# Editing a minibinder against a Capnocytophaga helix-turn-helix protein

The target was a DNA-binding helix-turn-helix protein from Capnocytophaga.

Target sequence: MNNNEILERIKKIRNLRGVKQEYIALQMGMSQSTYSKIENGNQKLTFEVIEKIADVLNIPINHLTQKGIQIIL

Starting binder sequence: SKEEEDERLFEEALLVDSVYLLLAKDGYLTKKEIENGIKILKKEIKELRKKGMNKAADFKEKIVKELEKIAQ

Predicted structure:
């Protein structure tokens, strides 16, 4: 997946869970402004940052990065 | 066109909303989190229907129905 698709997942999961950007920023040791720039694609998205976001959200990192999600509806 | 936009929104829902269902199925979300997601998705479905984006809305509705089963 490209970085924009990963950020779309991050933003959506955070929103659907009801988690604010400020909470994630606090847990990651950065300002909300800095986190907002990352989430909106205005800073480089590294694997280390993705790992930290997944950890804060308590979700498997593969759910953020894997393209071929298999859902049986 | 409207059909092209509907297809784009469907692909977006496939990319992101299905992951929320997978998280719920795998036990990563609390009941409250699942219920909050349902509330937001239902609002999105209503707006999509108003715009005639029925393929995307149909898919999100299937996601909601599965989330409702899990949250019971």
């Amino acid at each position: 997946m490209n970085n924009n698709e990963i950020l779309e997942r991050i933003k959506k999961i955070r929103n659907l869970r009801g988690v604010k950007q400020e909470y994630i920023a606090l847990q990651m040791g950065m300002s909300q402004s800095t986190y907002s720039k990352i989430e909106n694609g205005n800073q480089k998205l590294t694997f280390e940052v993705i790992e930290k976001i997944a950890d804060v959200l308590n979700i498997p990192i593969n759910h953020l990065t894997q393209k071929g999600i298999q859902i049986i509806l | 066109s409207k059909e092209e936009e509907d297809e784009r929104l469907f692909e977006e829902a496939l990319l992101v909303d299905s992951v929320y269902l997978l998280l719920a199925k795998d036990g990563y979300l609390t009941k409250k989190e699942i219920e909050n997601g349902i509330k937001i998705l239902k609002k999105e479905i209503k707006e999509l229907r108003k715009k005639g984006m029925n393929k995307a809305a149909d898919f999100k509705e299937k996601i909601v129905k599965e989330l409702e089963k899990i949250a019971q």

All structures and binding effects described here were inferred by computation, and none was measured.

## Trial 1: L to Y at position 29

The variant with L to Y at position 29 was predicted to lose much of its affinity. In a binder loop, L29 had only grazed the target's R17, and the larger tyrosine packed against it. However, the hydrogen bond between binder D26 and target H63 disappeared, suggesting that the ring was accommodated at the expense of a nearby polar contact. The starting design remained the incumbent.

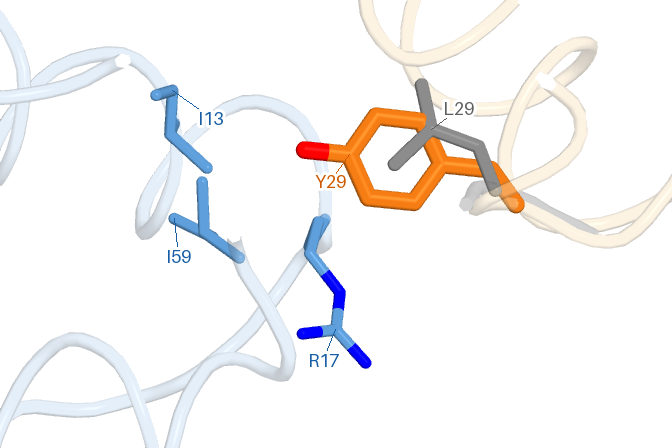
L to Y at binder position 29, with the old side chain gray, the new one orange, and target residues I13, R17 and I59 blue. Here and below, any dashes link polar atoms that lie close in one sampled model; the text counts only contacts that most of the models share.

## Trial 2: G to Q at position 37

Bearing G to Q at position 37, the binder was predicted to bind far less strongly. G37, in helix 2, had lightly touched the target's L16, and the variant could not be placed on the target with confidence. Glycine lets a neighbor approach the backbone closely, so glutamine may have filled space that L16 needed.

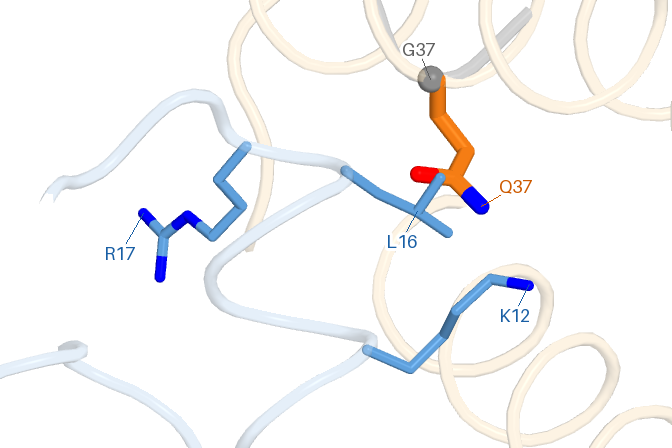
G to Q at position 37, laid onto the earlier pose, with target K12, L16 and R17.

## Trial 3: K to I at position 62

Here K to I at position 62 kept predicted binding about steady. Both side chains packed against the target's L73 from helix 3, probably because lysine's hydrocarbon stem can serve much as isoleucine does. New contacts at binder S18 and Y20 brought no clear benefit, and the incumbent kept K62.

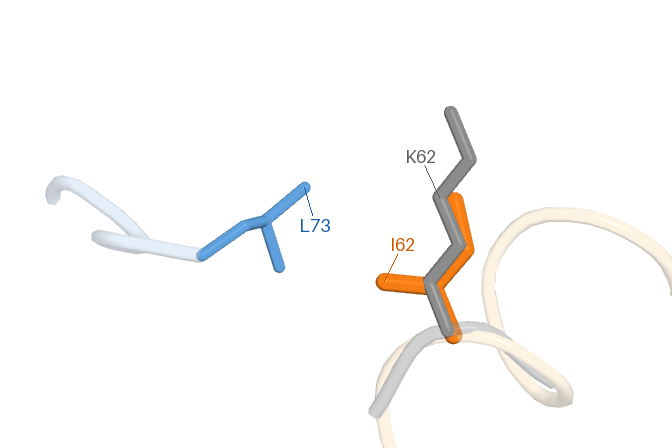
K to I at position 62, with target L73.

## Trial 4: D to R at position 17

Changing D to R at position 17 gave a variant with much lower computed affinity. D17, in helix 1, had formed a salt bridge with the target's K12. Arginine put a positive charge where that lysine had found a negative one, which plausibly explains why no reliable pose emerged.

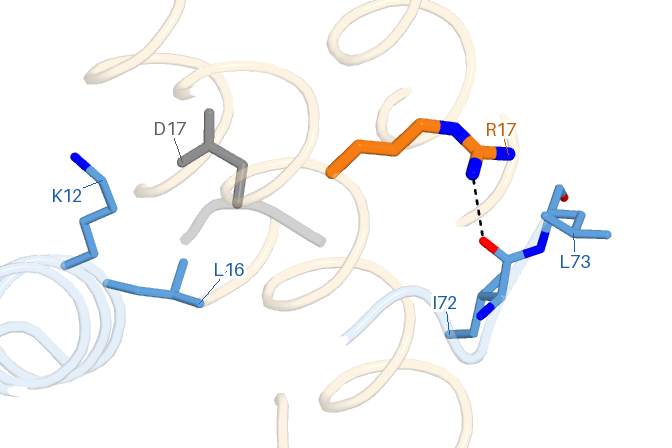
D to R at position 17, with target K12, L16, I72 and L73.

## Trial 5: E to K at position 44

With E to K at position 44, the binder was expected to hold the target far more weakly. E44 had reached from helix 2 to make another salt bridge with the target's K12. The variant's placement was uncertain, as might follow from turning attraction into repulsion, though a charge reversal cannot separate the lost bridge from the added positive charge.

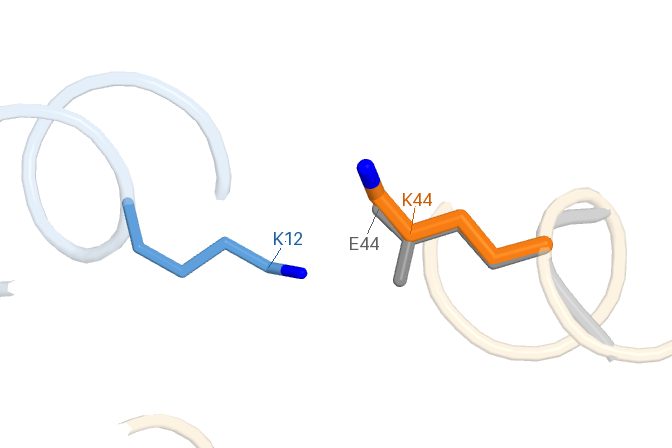
E to K at position 44, laid onto the earlier pose, with target K12.

## Trial 6: S to M at position 18

The edit S to M at position 18 lowered predicted binding. S18, in helix 1, had brushed the target's I69 and I71, and methionine packed against I71, a natural hydrophobic partner. Binder E12 also gained a salt bridge with target R9. Yet binder L15 lost its packing on target E5 and its backbone hydrogen bond to R9, which may have outweighed the gains.

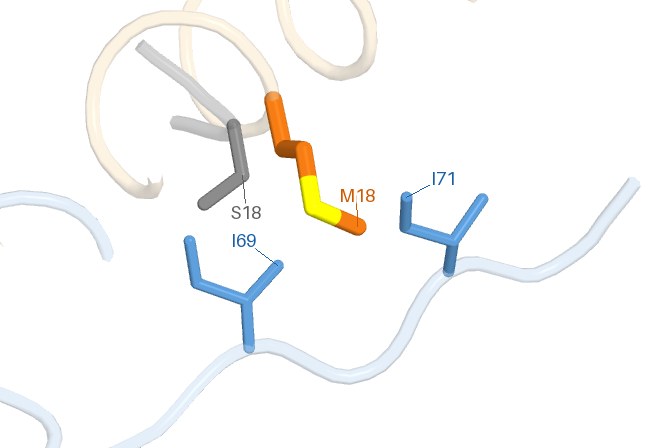
S to M at position 18, with target I69 and I71.

## Trial 7: D to Y at position 26

The variant carrying D to Y at position 26 suffered a large loss of predicted affinity. D26, in helix 1, had hydrogen-bonded to the target's H63, and with tyrosine there was no dependable pose. Tyrosine can also form hydrogen bonds, but its hydroxyl sits at the end of a bulky ring and probably could not stand in for the compact carboxylate.

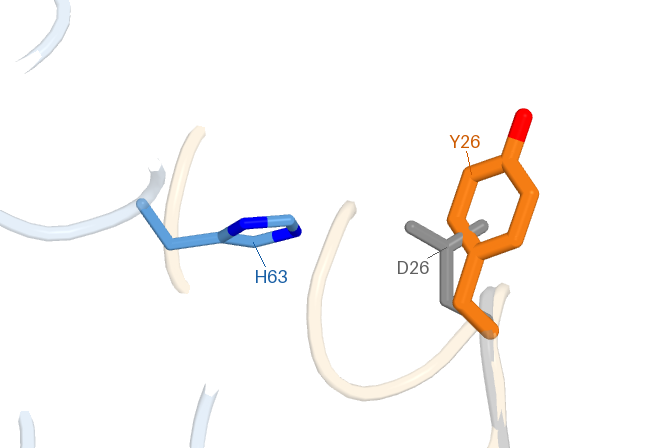
D to Y at position 26, laid onto the earlier pose, with target H63.

## Trial 8: Y to F at position 20

Bearing Y to F at position 20, the binder bound much less strongly in the prediction. Y20, in helix 1, had packed on the target's L16, and phenylalanine touched both L16 and R17. Elsewhere some packing was gained, but binder L15 and V16 lost contact with target E5 and E8, respectively, and binder D26 lost its bond to target H63. Since only a hydroxyl was removed, that group may have helped seat the helix, although the incumbent showed no hydrogen bond from it to the target.

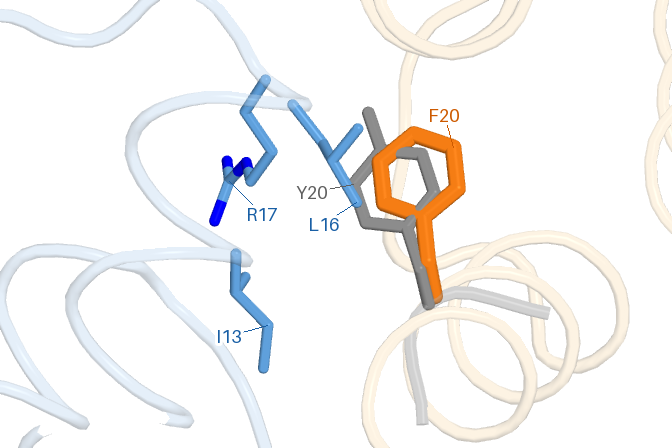
Y to F at position 20, with target I13, L16 and R17.

## Trial 9: F to I at position 59

Here F to I at position 59 weakened computed binding. From helix 3, F59 had just reached the target's L73, whereas the shorter isoleucine made no lasting target contact. As in trial 6, binder L15 lost its contacts with target E5 and R9. The ring may have supported the binder's own packing, since so faint a contact hardly explains the decline.

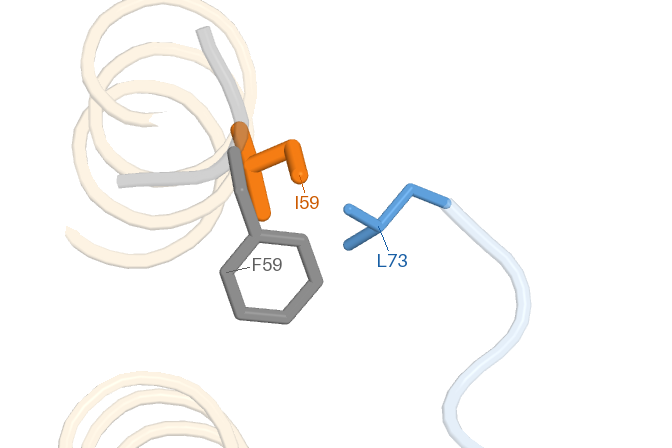
F to I at position 59, with target L73.

## Trial 10: V to S at position 16

The variant with V to S at position 16 gained predicted affinity. V16, in helix 1, had packed against the target's E8, R9 and K12. Serine kept the last two, while binder E12 and L15 gained packing on E8, and binder D17 on K12. A small polar side chain probably suited this charged patch better than valine and let its neighbors settle closer. This variant became the incumbent.

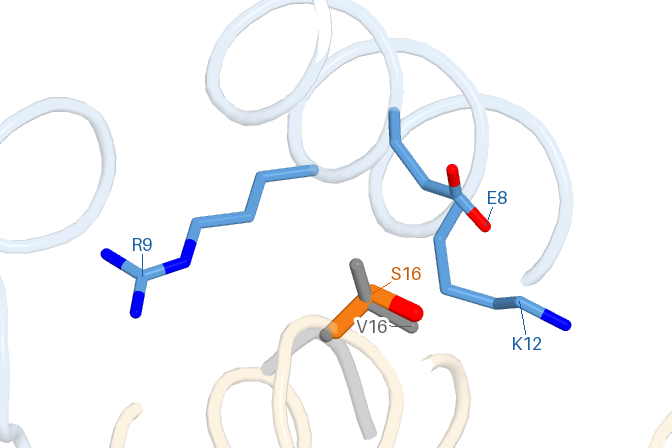
V to S at position 16, with target E8, R9 and K12.

## Trial 11: E to A at position 33

With E to A at position 33, the binder was predicted to bind far more weakly. E33, in helix 2, had formed a salt bridge with the target's R17, and the alanine variant had no trustworthy pose. Alanine adds neither bulk nor an opposing charge, so the missing bridge was the likeliest cause.

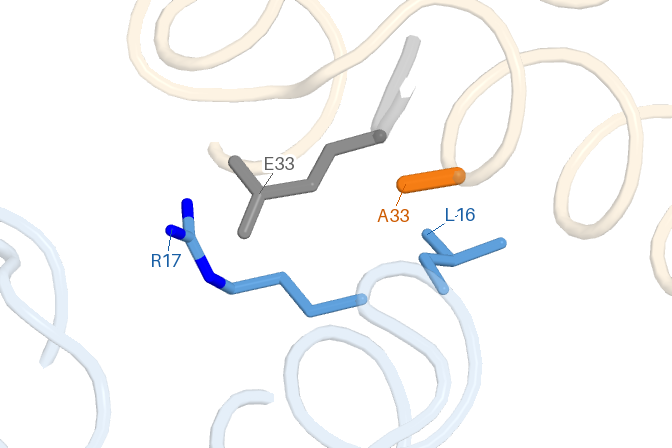
E to A at position 33, with target L16 and R17.

## Trial 12: S to Y at position 16

The edit S to Y at position 16 reduced modelled binding. Serine had touched the target's R9 and K12, and tyrosine spread across E5 and E8 as well. Meanwhile, binder E12 and L15 lost their packing on E8. The large ring may have held its neighbors away despite touching more of the target itself. The incumbent kept S16.

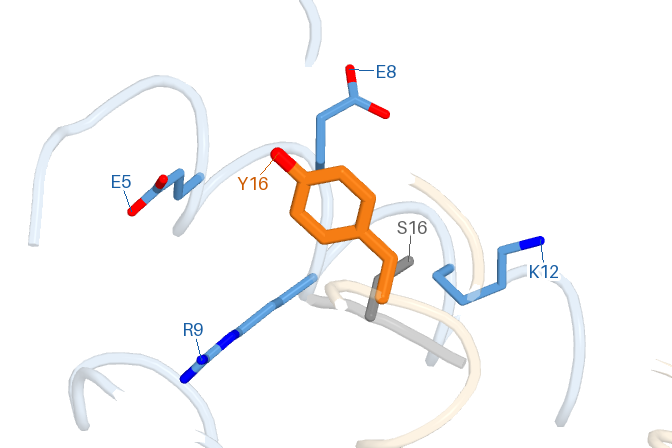
S to Y at position 16, with target E5, E8, R9 and K12.

## Trial 13: E to S at position 44

Changing E to S at position 44 cost the variant much of its predicted affinity. The salt bridge to the target's K12 was gone, and serine made no persistent contact in its place. Together with trial 5, this suggested that the acid itself mattered, because removing it was costly even without introducing a positive charge.

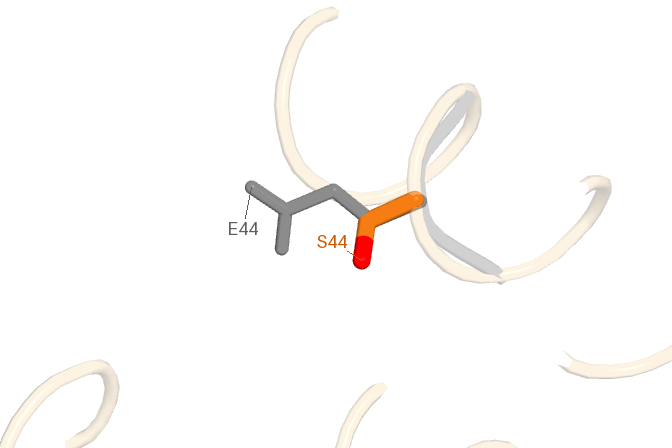
E to S at position 44, with the old binder laid onto the new pose and no target residue close enough to draw.

## Trial 14: S to T at position 16

Bearing S to T at position 16, the binder was predicted to bind more strongly. Threonine kept serine's contacts with the target's R9 and K12 and added E8. Binder I63 gained packing on target L73, although binder E12 and D17 lost some packing. Threonine combines valine's branched shape with serine's hydroxyl, so it plausibly filled the site while remaining small and polar. The T16 variant became the incumbent.

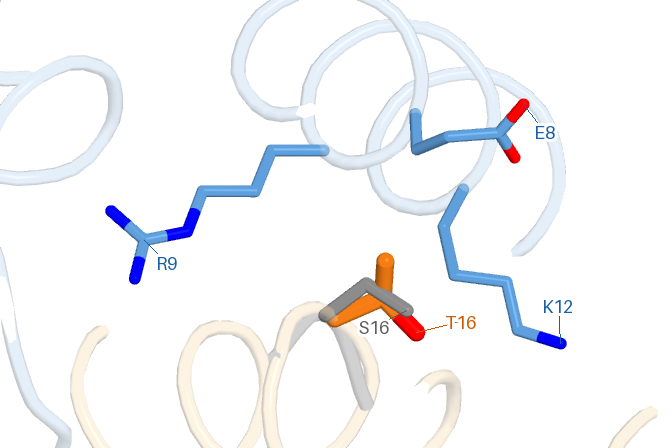
S to T at position 16, with target E8, R9 and K12.

## Trial 15: L to F at position 14

Here L to F at position 14 left predicted binding essentially level. L14, in helix 1, had made no stable target contact. Phenylalanine reached the target's I69, as did binder V19, but binder L15 lost its packing on target R9. These changes may have offset each other, and the incumbent kept L14.

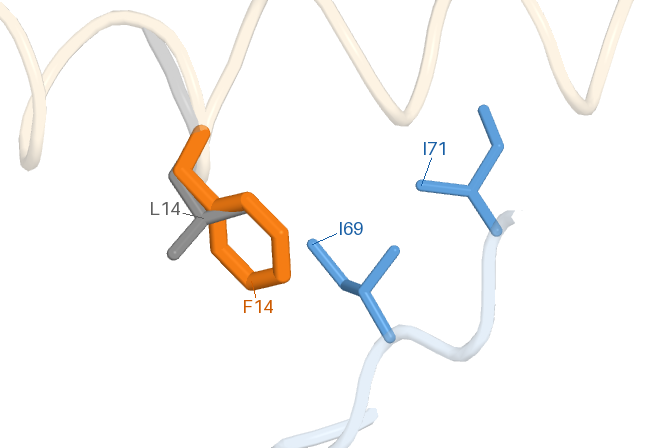
L to F at position 14, with target I69 and I71.

## Trial 16: V to Q at position 19

The variant with V to Q at position 19 roughly kept its computed affinity. V19, in helix 1, had packed on the target's R9 and H63, and glutamine retained both contacts while hydrogen-bonding to each. However, binder L15 and T16 lost packing on R9, and binder I63 on target L73. Hydrogen bonds must also repay the cost of displacing water, so the exchange may have been even. V19 stayed.

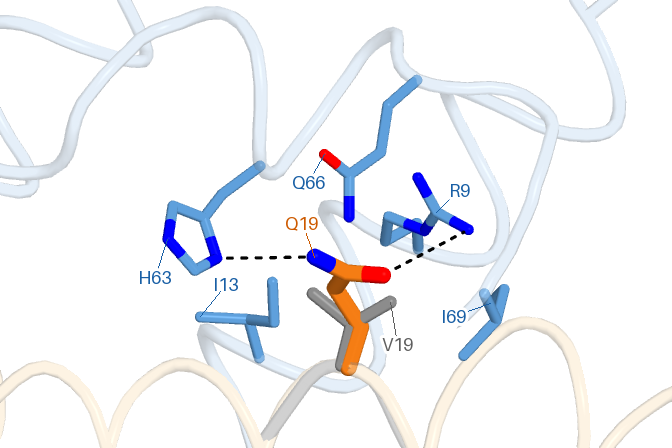
V to Q at position 19, with target R9, I13, H63, Q66 and I69.

## Trial 17: I to E at position 63

With I to E at position 63, the binder was expected to bind much less tightly. I63, in helix 3, had packed against the target's L73, whereas glutamate found no steady partner. Contacts shifted along helix 1 too, with binder L15 and T16 losing packing on target R9. A charged group was probably a poor match for the leucine and may have disturbed the binder's own packing.

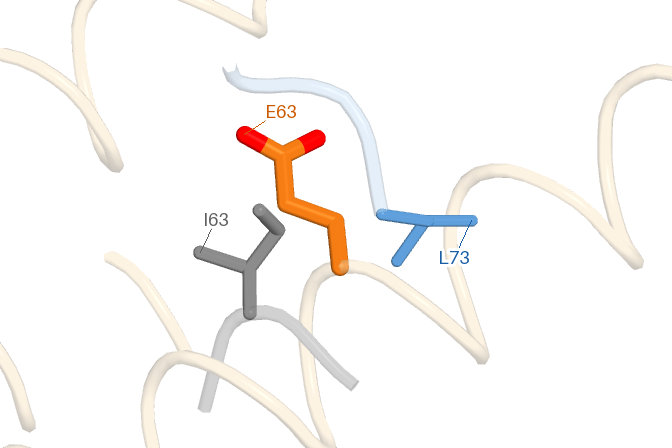
I to E at position 63, with target L73.

## Trial 18: T to K at position 16

The edit T to K at position 16 sharply lowered predicted binding. Lysine kept threonine's packing on the target's E8 and K12 but lost R9. Binder Y20 also lost its packing on target I13 and its hydrogen bond to the backbone of target L16. A long, positive side chain probably fitted badly beside R9 and K12, even with the acidic E8 nearby. The incumbent kept T16.

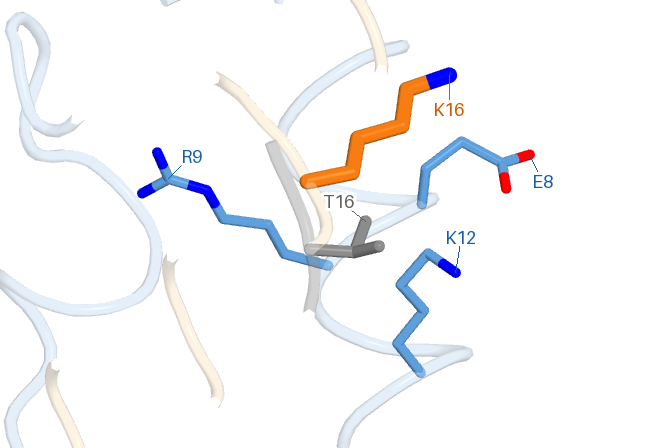
T to K at position 16, with target E8, R9 and K12.

## Trial 19: D to F at position 26

The variant carrying D to F at position 26 showed a steep fall in predicted affinity and could not be confidently positioned. Phenylalanine cannot reproduce aspartate's hydrogen bond to the target's H63. Both aromatic replacements at this position fared poorly, which could reflect the lost carboxylate, the added bulk, or both.

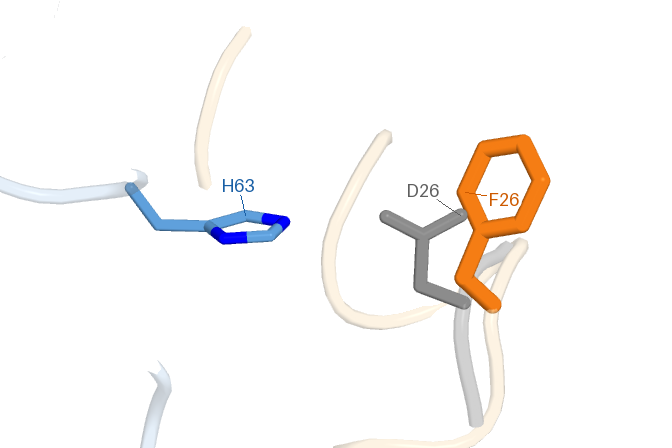
D to F at position 26, laid onto the earlier pose, with target H63.

## The final design

The best design came from trial 14 and differed from the start only by V to T at position 16, reached through serine. Its predicted binding was far better than the starting design's, and its interface was modelled with confidence.

Final binder sequence: SKEEEDERLFEEALLTDSVYLLLAKDGYLTKKEIENGIKILKKEIKELRKKGMNKAADFKEKIVKELEKIAQ

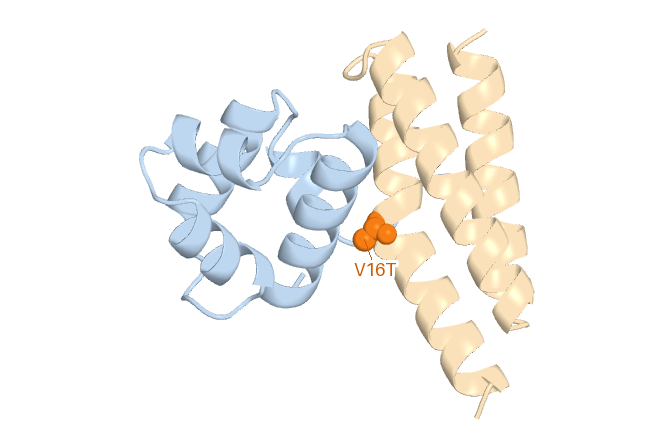
The whole final complex, with the target pale blue, the binder pale orange, and the changed side chain at position 16 as orange spheres.

## What this target wants from a binder

The predictions favored acidic binder residues facing the target's basic ones: D17 and E44 for K12, and E33 for R17. They also favored D26 opposite target H63. At binder position 16, facing target E8, R9 and K12, a small side chain with a hydroxyl did best, with threonine ahead of serine.

Around these polar contacts, the predictions favored tyrosine at binder position 20, room for target L16 beside binder G37, and hydrophobic F59 and I63 near target L73. Binder L15, L22, L23, Y28, I40 and L41 supplied further packing but were never varied. Positions 14, 19 and 62 each tolerated the one alternative tried.

The predictions argued against removing or reversing those acids, placing tyrosine or lysine at position 16, putting an acid at position 63, or enlarging positions 18, 26, 29 and 37. Extra contacts at an edited residue often came with losses elsewhere, so the favored designs fitted the local site while preserving the rest of the interface.